A minibinder for a SnoaL-like domain from Psilocybe

A leucine in a helix near the end of the target chain offers a hydrophobic surface to several binder side chains at once. The target is a SnoaL-like domain-containing protein from Psilocybe, and the binder is a 73-residue miniprotein. All structures and binding outcomes here come from computation, and none has been measured.

Target sequence: MSTSEITRQVAQEWFGYVQNHHYEKLDALATPTANWWVGGSKDKIPVAGDMPYPQRRQSTQQLNEGADKSSTELVGLTVDGSVAVLEVHRTLDGPGEKHYDTYAIVKLILNEEGKIQEVREYLDFFALFKYLGVPGF

Starting binder: GPYLLVLVDKKKPGKHSPLENAEDDPKLKKAVEEIDMEEAKEVSGNLELAQKFAERVEKFLKEKGLDYIVIIL

Co-folded model of the target and the binder:
Amino acid sequence: MSTSEITRQVAQEWFGYVQNHHYEKLDALATPTANWWVGGSKDKIPVAGDMPYPQRRQSTQQLNEGADKSSTELVGLTVDGSVAVLEVHRTLDGPGEKHYDTYAIVKLILNEEGKIQEVREYLDFFALFKYLGVPGF
Amino acid sequence: GPYLLVLVDKKKPGKHSPLENAEDDPKLKKAVEEIDMEEAKEVSGNLELAQKFAERVEKFLKEKGLDYIVIIL
Repeated sequence: MSTSEITRQVAQEWFGYVQNHHYEKLDALATPTANWWVGGSKDKIPVAGDMPYPQRRQSTQQLNEGADKSSTELVGLTVDGSVAVLEVHRTLDGPGEKHYDTYAIVKLILNEEGKIQEVREYLDFFALFKYLGVPGF
Repeated sequence: GPYLLVLVDKKKPGKHSPLENAEDDPKLKKAVEEIDMEEAKEVSGNLELAQKFAERVEKFLKEKGLDYIVIIL
């Protein structure tokens, strides 16, 4: 298989585990030192910045499992060499008519062994903070 | 940026409250008033410290009969 074919398979597996709530299987797709970065002004935006992949996976899992309903749909997948870019549509329903419905970009960067070494996520902070009840949103 | 600590009620899935704005449950709101918010601010810039603080908060809330998870975002 070409590098791009391997990368596409890993990205599809990664997404499938997220969509089907198999969060603990995500750790096996990554190296032990993998990083999960969320884009945003590091010093000003909560959530933005680096976190070890297992911890960010756990946090994502807890947020989705804490919701009354959660769904993730794949809008598009672009692959070039060892890089995959996923566009996803996420919805979360919480108590008190809380609702999250927006899009994110998730970039997966694989190492030479076909393991995820870096995740770079770009998301809608206004939607997230409003859903979470952060003051001022 | 700083990590965000979010309280999630294990018994009521989908109920999320940021630590600094615990809402809708008088028992939770009262318990959170006993939490050191200056320490919460200090640890929010360091993952290891935030994790240890989150564990103490979870234990403290459980001692008050509140079964919560603290998510670090």

That leucine is the target's L132, touched by the binder's V6, H16, P18 and L73. Nearby, the binder's N-terminus runs along a target loop containing V47, and its third strand lies against the target helix bearing S59, Q62 and L63. Each design makes changes to the binder and is compared with the baseline, the best design so far, which at first is the starting sequence.

1. What happens with P2K in the N-terminal loop and L73E at the end of the third strand? The design comes out far behind in the prediction and has no reliable pose. In the baseline, P2 makes a backbone hydrogen bond with the target's V47, while L73 packs against the target's V47 and L132. A carboxylate between those nonpolar side chains is probably costly, though the changes are not tested separately.

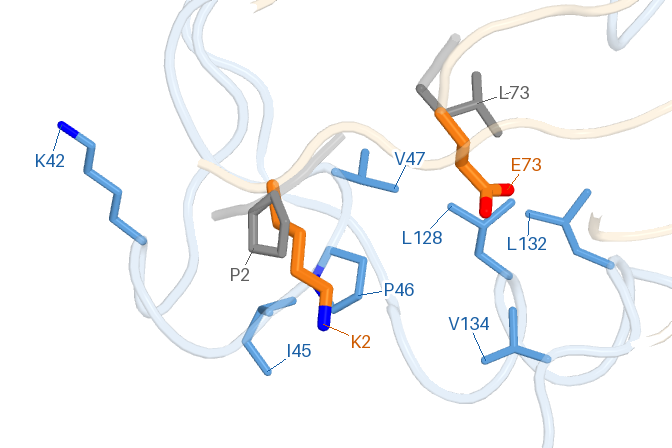
P2K and L73E, laid onto the baseline pose near the target's V47 and L132, with old side chains gray, new ones orange and target residues blue. Each close-up shows one of several predicted models, with close polar atoms joined by dashes; the text goes by what most predictions agree on, which may be fewer bonds.

2. How do L47V in the third helix and I71Q and I72S in the third strand fare? They score far below the baseline, and the binder's position becomes uncertain. L47 normally rests on the target's M51, P52 and Q55, I71 rests on its S59, Q62 and L63, and the backbone of I72 bonds to its S59. Shortening one hydrophobic side chain and making two others polar plausibly strips too much packing from this face.

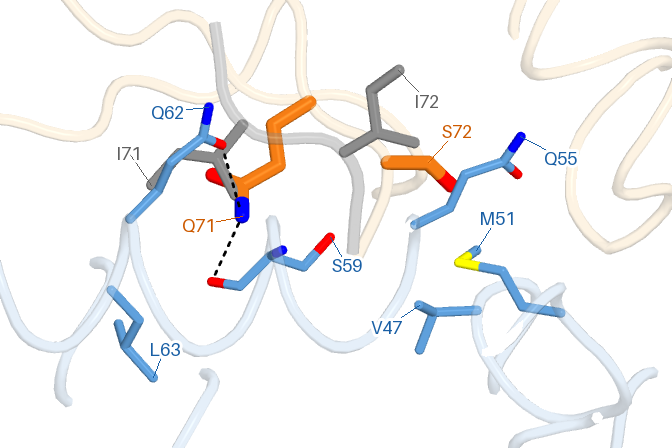
I71Q and I72S beside the target's S59, Q62 and L63.

3. What if the second strand takes both H16V and P18V? The prediction is about level, so the baseline stays. V16 retains the backbone bond to the target's K98 and the packing on its Y131, but leaves L132. V18 still meets the target's L132 and V134, though not G133, and the binder's E20 loses the target's P135. Valine suits strands and nonpolar surfaces, which may offset these losses.

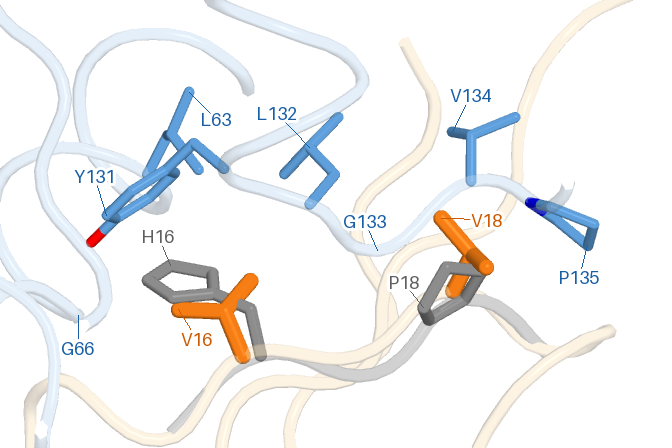
H16V and P18V near the target's Y131, L132 and V134.

4. Where does the combination of Y3F, L47F and I72N land? It scores below the baseline, with no dependable pose. Y3F removes the hydroxyl from an N-terminal loop residue that bonds to the backbone of the target's D50 and packs on its M51. L47F brings a bulkier ring toward that same methionine, and I72N makes the third strand more polar. Any of these could be responsible.

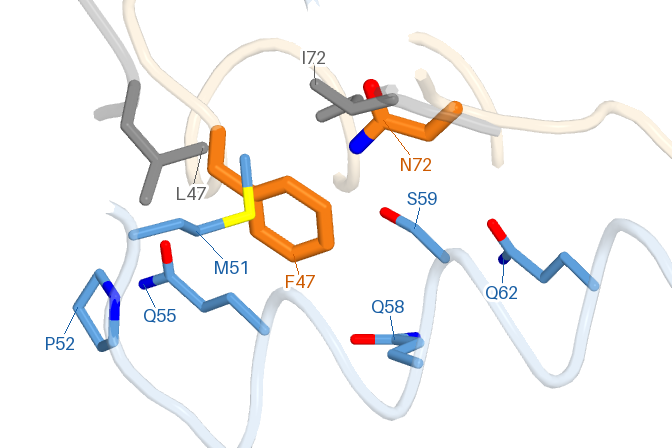
L47F and I72N near the target's M51, Q55 and S59.

5. What does H16V do alone? It is predicted to weaken binding, and the model cannot place the binder with confidence. The smaller valine may cover the target's Y131 and L132 less well than histidine does here. Yet the same change was neutral alongside P18V, so its effect seems to depend on the surrounding sequence.

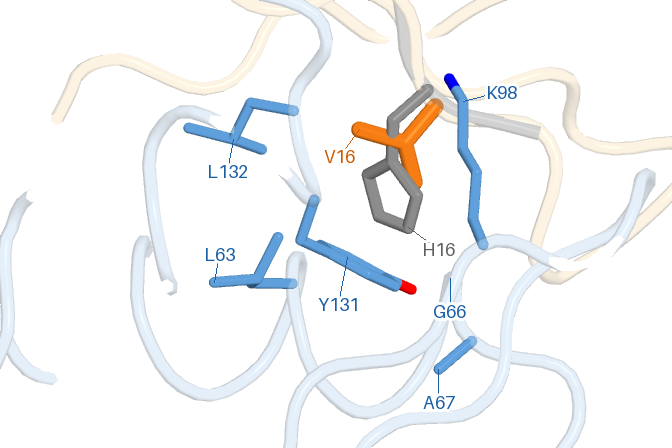
H16V among the target's K98, Y131 and L132.

6. How does the binder respond to K15D, I69H and I72N? It falls far behind in the prediction, and no clear pose emerges. K15, in a loop, only grazes the target's G66 and P95, while I69 packs on its Q62 and the I72 backbone bonds to its S59. Backbone bonding needs no particular side chain, but replacing two isoleucines could unsettle the strand that presents it. The charge reversal at 15 may also contribute.

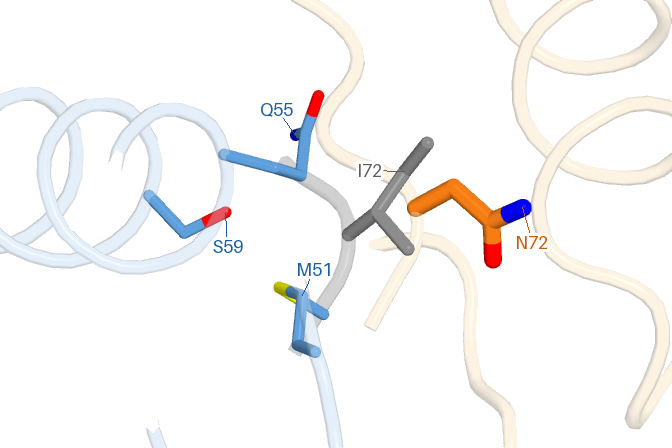
I72N, laid onto the baseline pose near the target's Q55 and S59.

7. What comes of P2L together with Q51R in the third helix? The pair scores far below the baseline and leaves the pose unresolved. The binder's Q51 had a hydrogen bond to the target's Q55, which a longer, charged arginine may not reproduce. P2 bonds to the target's V47 through its backbone, so the contacts say little about leucine's part.

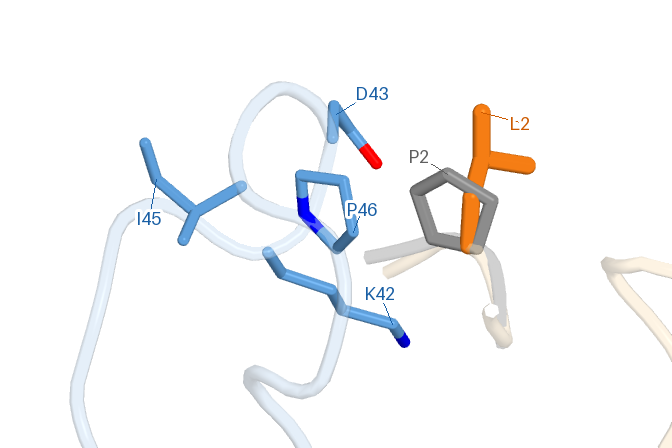
P2L, laid onto the baseline pose near the target's K42 and P46.

8. What is the effect of Y3E with K15H, both in loops? Predicted binding is much weaker, with no trustworthy pose. Glutamate replaces the ring that lay on the target's M51 and brings negative charge toward its D50. That looks a likelier cause than altering K15, which hardly meets the target, but the pair cannot settle it.

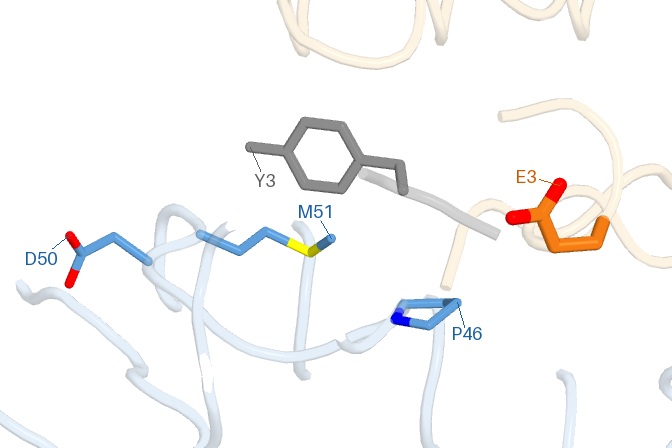
Y3E, laid onto the baseline pose beside the target's D50 and M51.

9. How do L4I and V6I in the first strand compare with the baseline? They come out far behind in the prediction, without a settled binding position. L4 packs on the target's V47, and V6 on its L132. Both replacements remain hydrophobic, so shape is the likely issue: one moves a branch closer to the backbone, and the other adds a carbon.

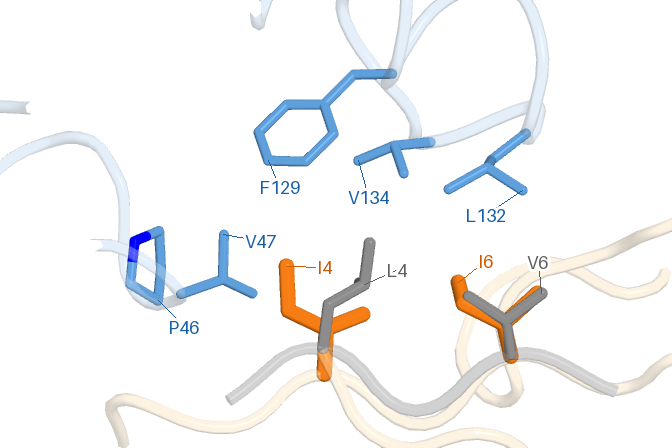
L4I and V6I near the target's V47, F129 and L132.

10. What does Y3R do by itself? It scores far below the baseline, and the pose is again uncertain. A positive charge might seem a match for the target's D50, but tyrosine bonds to that residue's backbone. Flexible, charged arginine is probably a poor substitute for a flat ring against the target's M51.

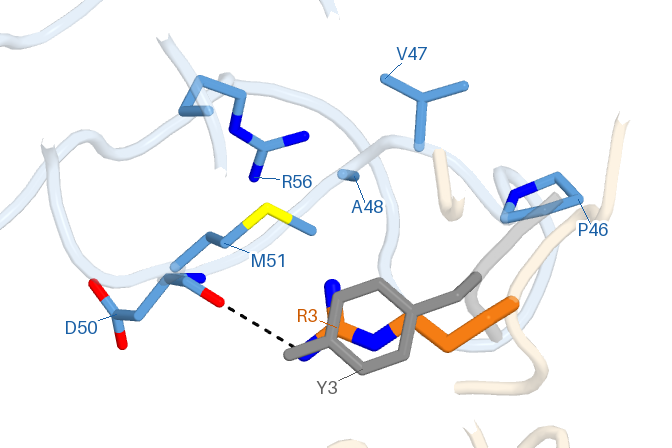
Y3R near the target's D50, M51 and R56.

11. What about P2S alone? Predicted binding is essentially unchanged, and the baseline stands. Serine keeps the backbone hydrogen bond with the target's V47, although the binder's G1 loses its bond with the target's A48 and E20 leaves the target's P135. The proline ring appears dispensable for this backbone pairing.

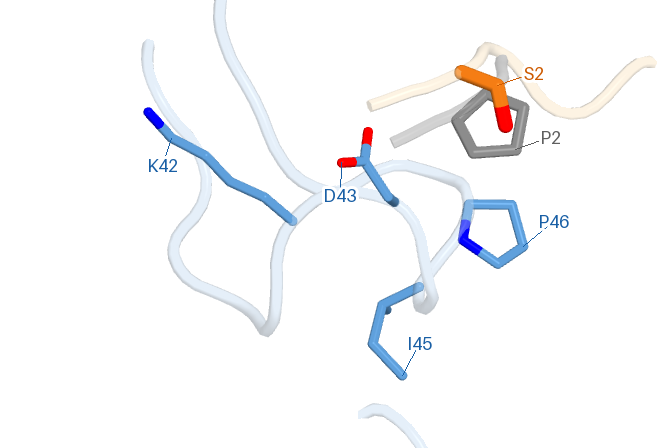
P2S beside the target's K42, I45 and P46.

12. How does Y3S fare? It comes out behind in the prediction, with no convincing pose. Serine keeps a hydroxyl, but is presumably too short to reach the backbone of the target's D50 or cover its M51. Together with Y3R, this suggests that hydrogen-bonding ability cannot replace the ring.

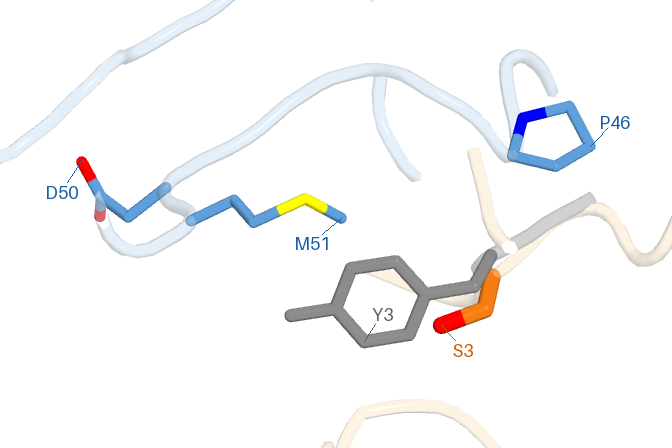
Y3S near the target's P46, D50 and M51.

13. What follows from E20N in a loop, E42K in the second helix and I69N in the third strand? The design scores above the baseline and replaces it. N20 only brushes the target's P135, where E20 packed, and N69 gives up the contact with its Q62. Binder position 42 has no steady contact before or after. Elsewhere, the G14 backbone gains a bond to the target's K98, H16 now bonds to that lysine through its side chain instead of its backbone, and V6 leaves the target's L132. This rearrangement may help, but the changed residues' own contacts do not explain the gain.

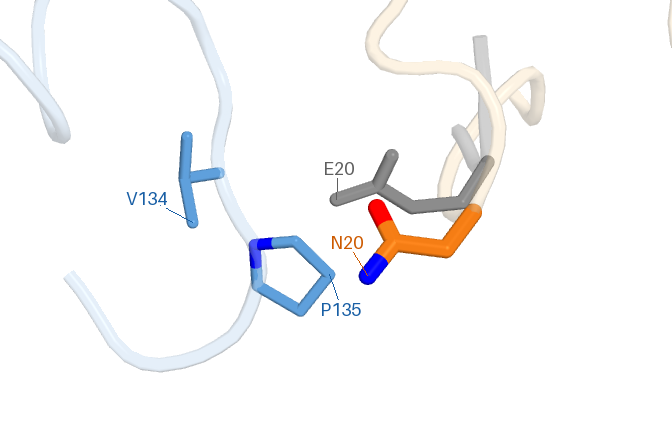
E20N beside the target's V134 and P135.

14. What does V8Q in the first strand do? It is predicted to strengthen binding and is carried forward. V8 had no lasting contact, whereas the longer glutamine reaches the backbone of the target's Q62 and forms a hydrogen bond, a likely source of the gain. V6 also returns to the target's L132. Y3 loses its bond to the target's D50, suggesting that its packing matters more than its hydroxyl.

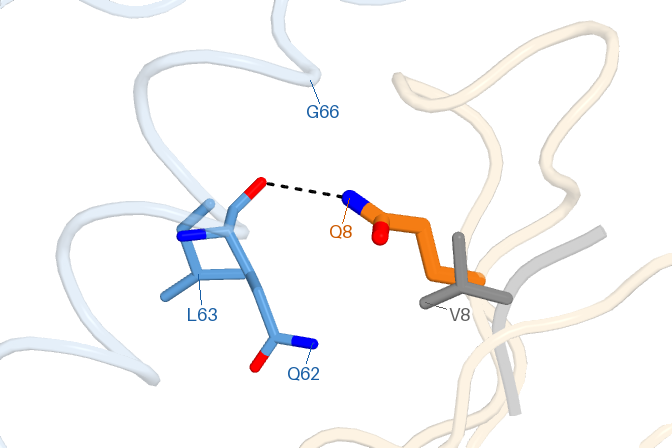
V8Q near the target's Q62, L63 and G66.

15. How do the loop changes P13D and N21G turn out? They score below the baseline. P13 packed on the target's G66, but D13 merely skims its G96. G21 lacks the side chain that bonded to the backbone of the target's G133 and packed on its P135. G14 also loses its bonds to the target's G66 and K98, and H16 its bond to K98. Removing a proline and adding a glycine may loosen both loops.

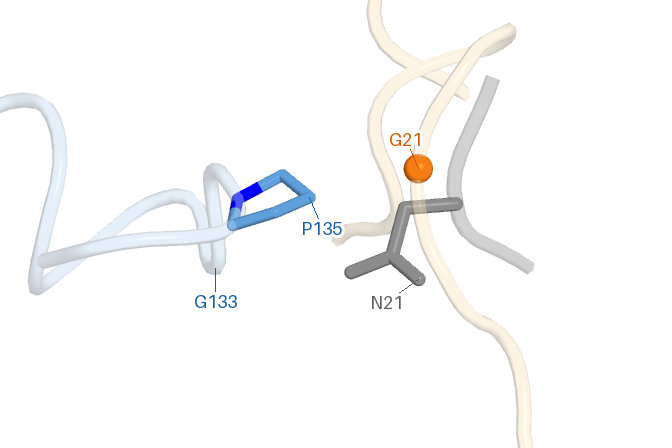
N21G beside the target's G133 and P135.

16. What results from Q8R, S17Q in the second strand, and N21E? The design drops far behind in the prediction. R8 packs on the target's G66 but loses the bond to its Q62. E21 still meets the target's P135, yet lacks an amide to donate a bond to the G133 backbone. Position 17 stays marginal to the target's L132, P18 leaves that leucine, and the G14 and H16 bonds to the target's K98 disappear. The lost hydrogen bonds plausibly account for much of the drop.

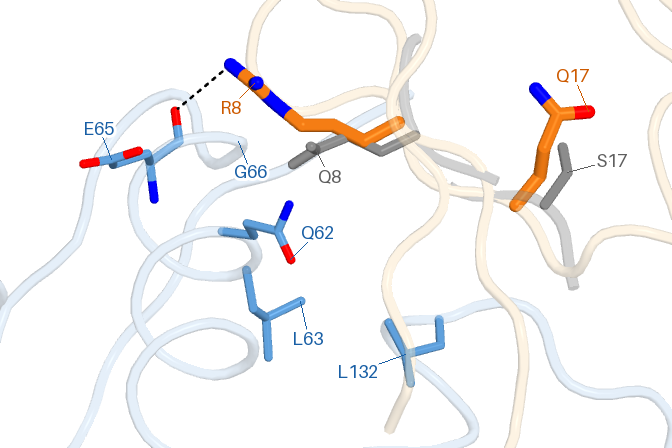
Q8R and S17Q near the target's Q62, G66 and L132.

17. What happens when L4R accompanies N21E? Predicted binding weakens sharply, and the binder has no assured position. In this baseline, L4 packs on the target's V47 and F129, an unfavorable setting for a charge. N21E again removes the donor for the target's G133 backbone, so both changes may be costly.

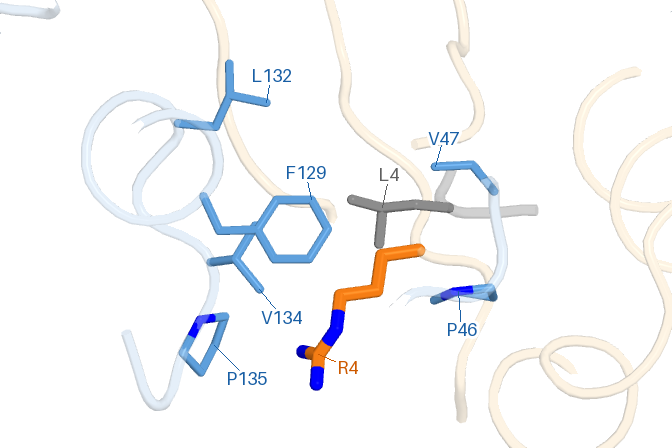
L4R near the target's V47, F129 and L132.

18. How does the baseline respond to P2K with H16V? The design comes out far ahead in the prediction and becomes the baseline. P2 had been only grazing the target's K42, P46 and V47, whereas K2 makes a backbone bond with V47. V16 keeps the target's L132 but gives up its L63, Y131 and K98. K15 gains packing on the target's P95, while G1 loses its bonds to the target's K42 and A48, and G14 its bond to K98. The contacts do not readily explain so large a gain. Each change appeared earlier in a design that scored below its baseline, so context seems to matter, and neither can take sole credit.

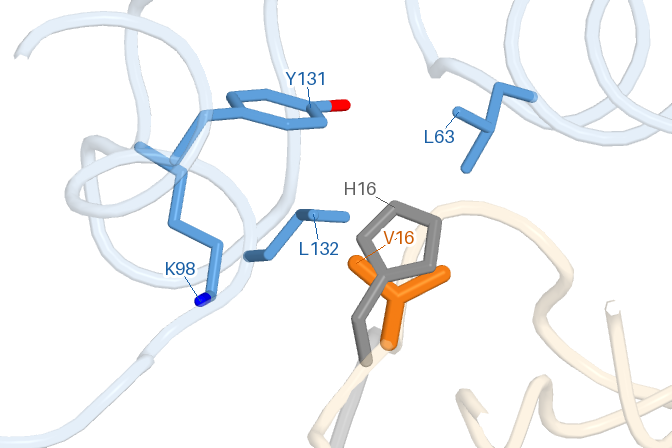
H16V among the target's L63, K98, Y131 and L132.

This last design is the best overall. It carries P2K, V8Q, H16V, E20N, E42K and I69N, scores far above the start and has a confidently predicted interface.

Final binder: GKYLLVLQDKKKPGKVSPLNNAEDDPKLKKAVEEIDMEEAKKVSGNLELAQKFAERVEKFLKEKGLDYNVIIL

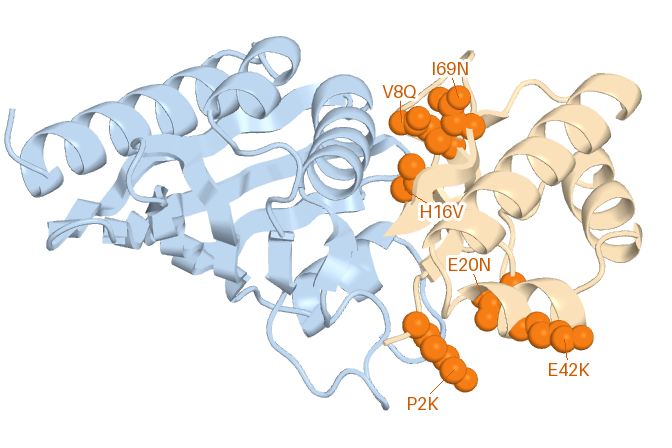
The final complex, with the target pale blue, the binder pale orange and side chains that differ from the start as orange spheres.

The predictions favor a close nonpolar fit around the target's V47, L63 and L132, supplied by the binder's L4, V6, V16, I71 and L73. They also favor tyrosine at binder position 3 against the target's M51, and leucine at 47 against its P52 and Q55. Around this packing, the preferred polar side chains are neutral amides: Q8 for the backbone of the target's Q62, N21 for the backbone of its G133, and Q51 for its Q55. The binder's backbone bonds at positions 2, 14 and 72 meet the target's V47, G66 and S59. Position 2 accepts proline, serine or lysine in a suitable context, and 20 and 69 need not pack on the target.

The predictions disfavor arginine or serine at binder position 3. On the less direct evidence of combined changes, they also disfavor charge at 4 or 73, polar replacements at 71 and 72, loss of P13 or the amides, and even modest reshaping of L4 and V6 together. Valine at 16 is favored only in some sequences, so it is best judged with the changes that accompany it.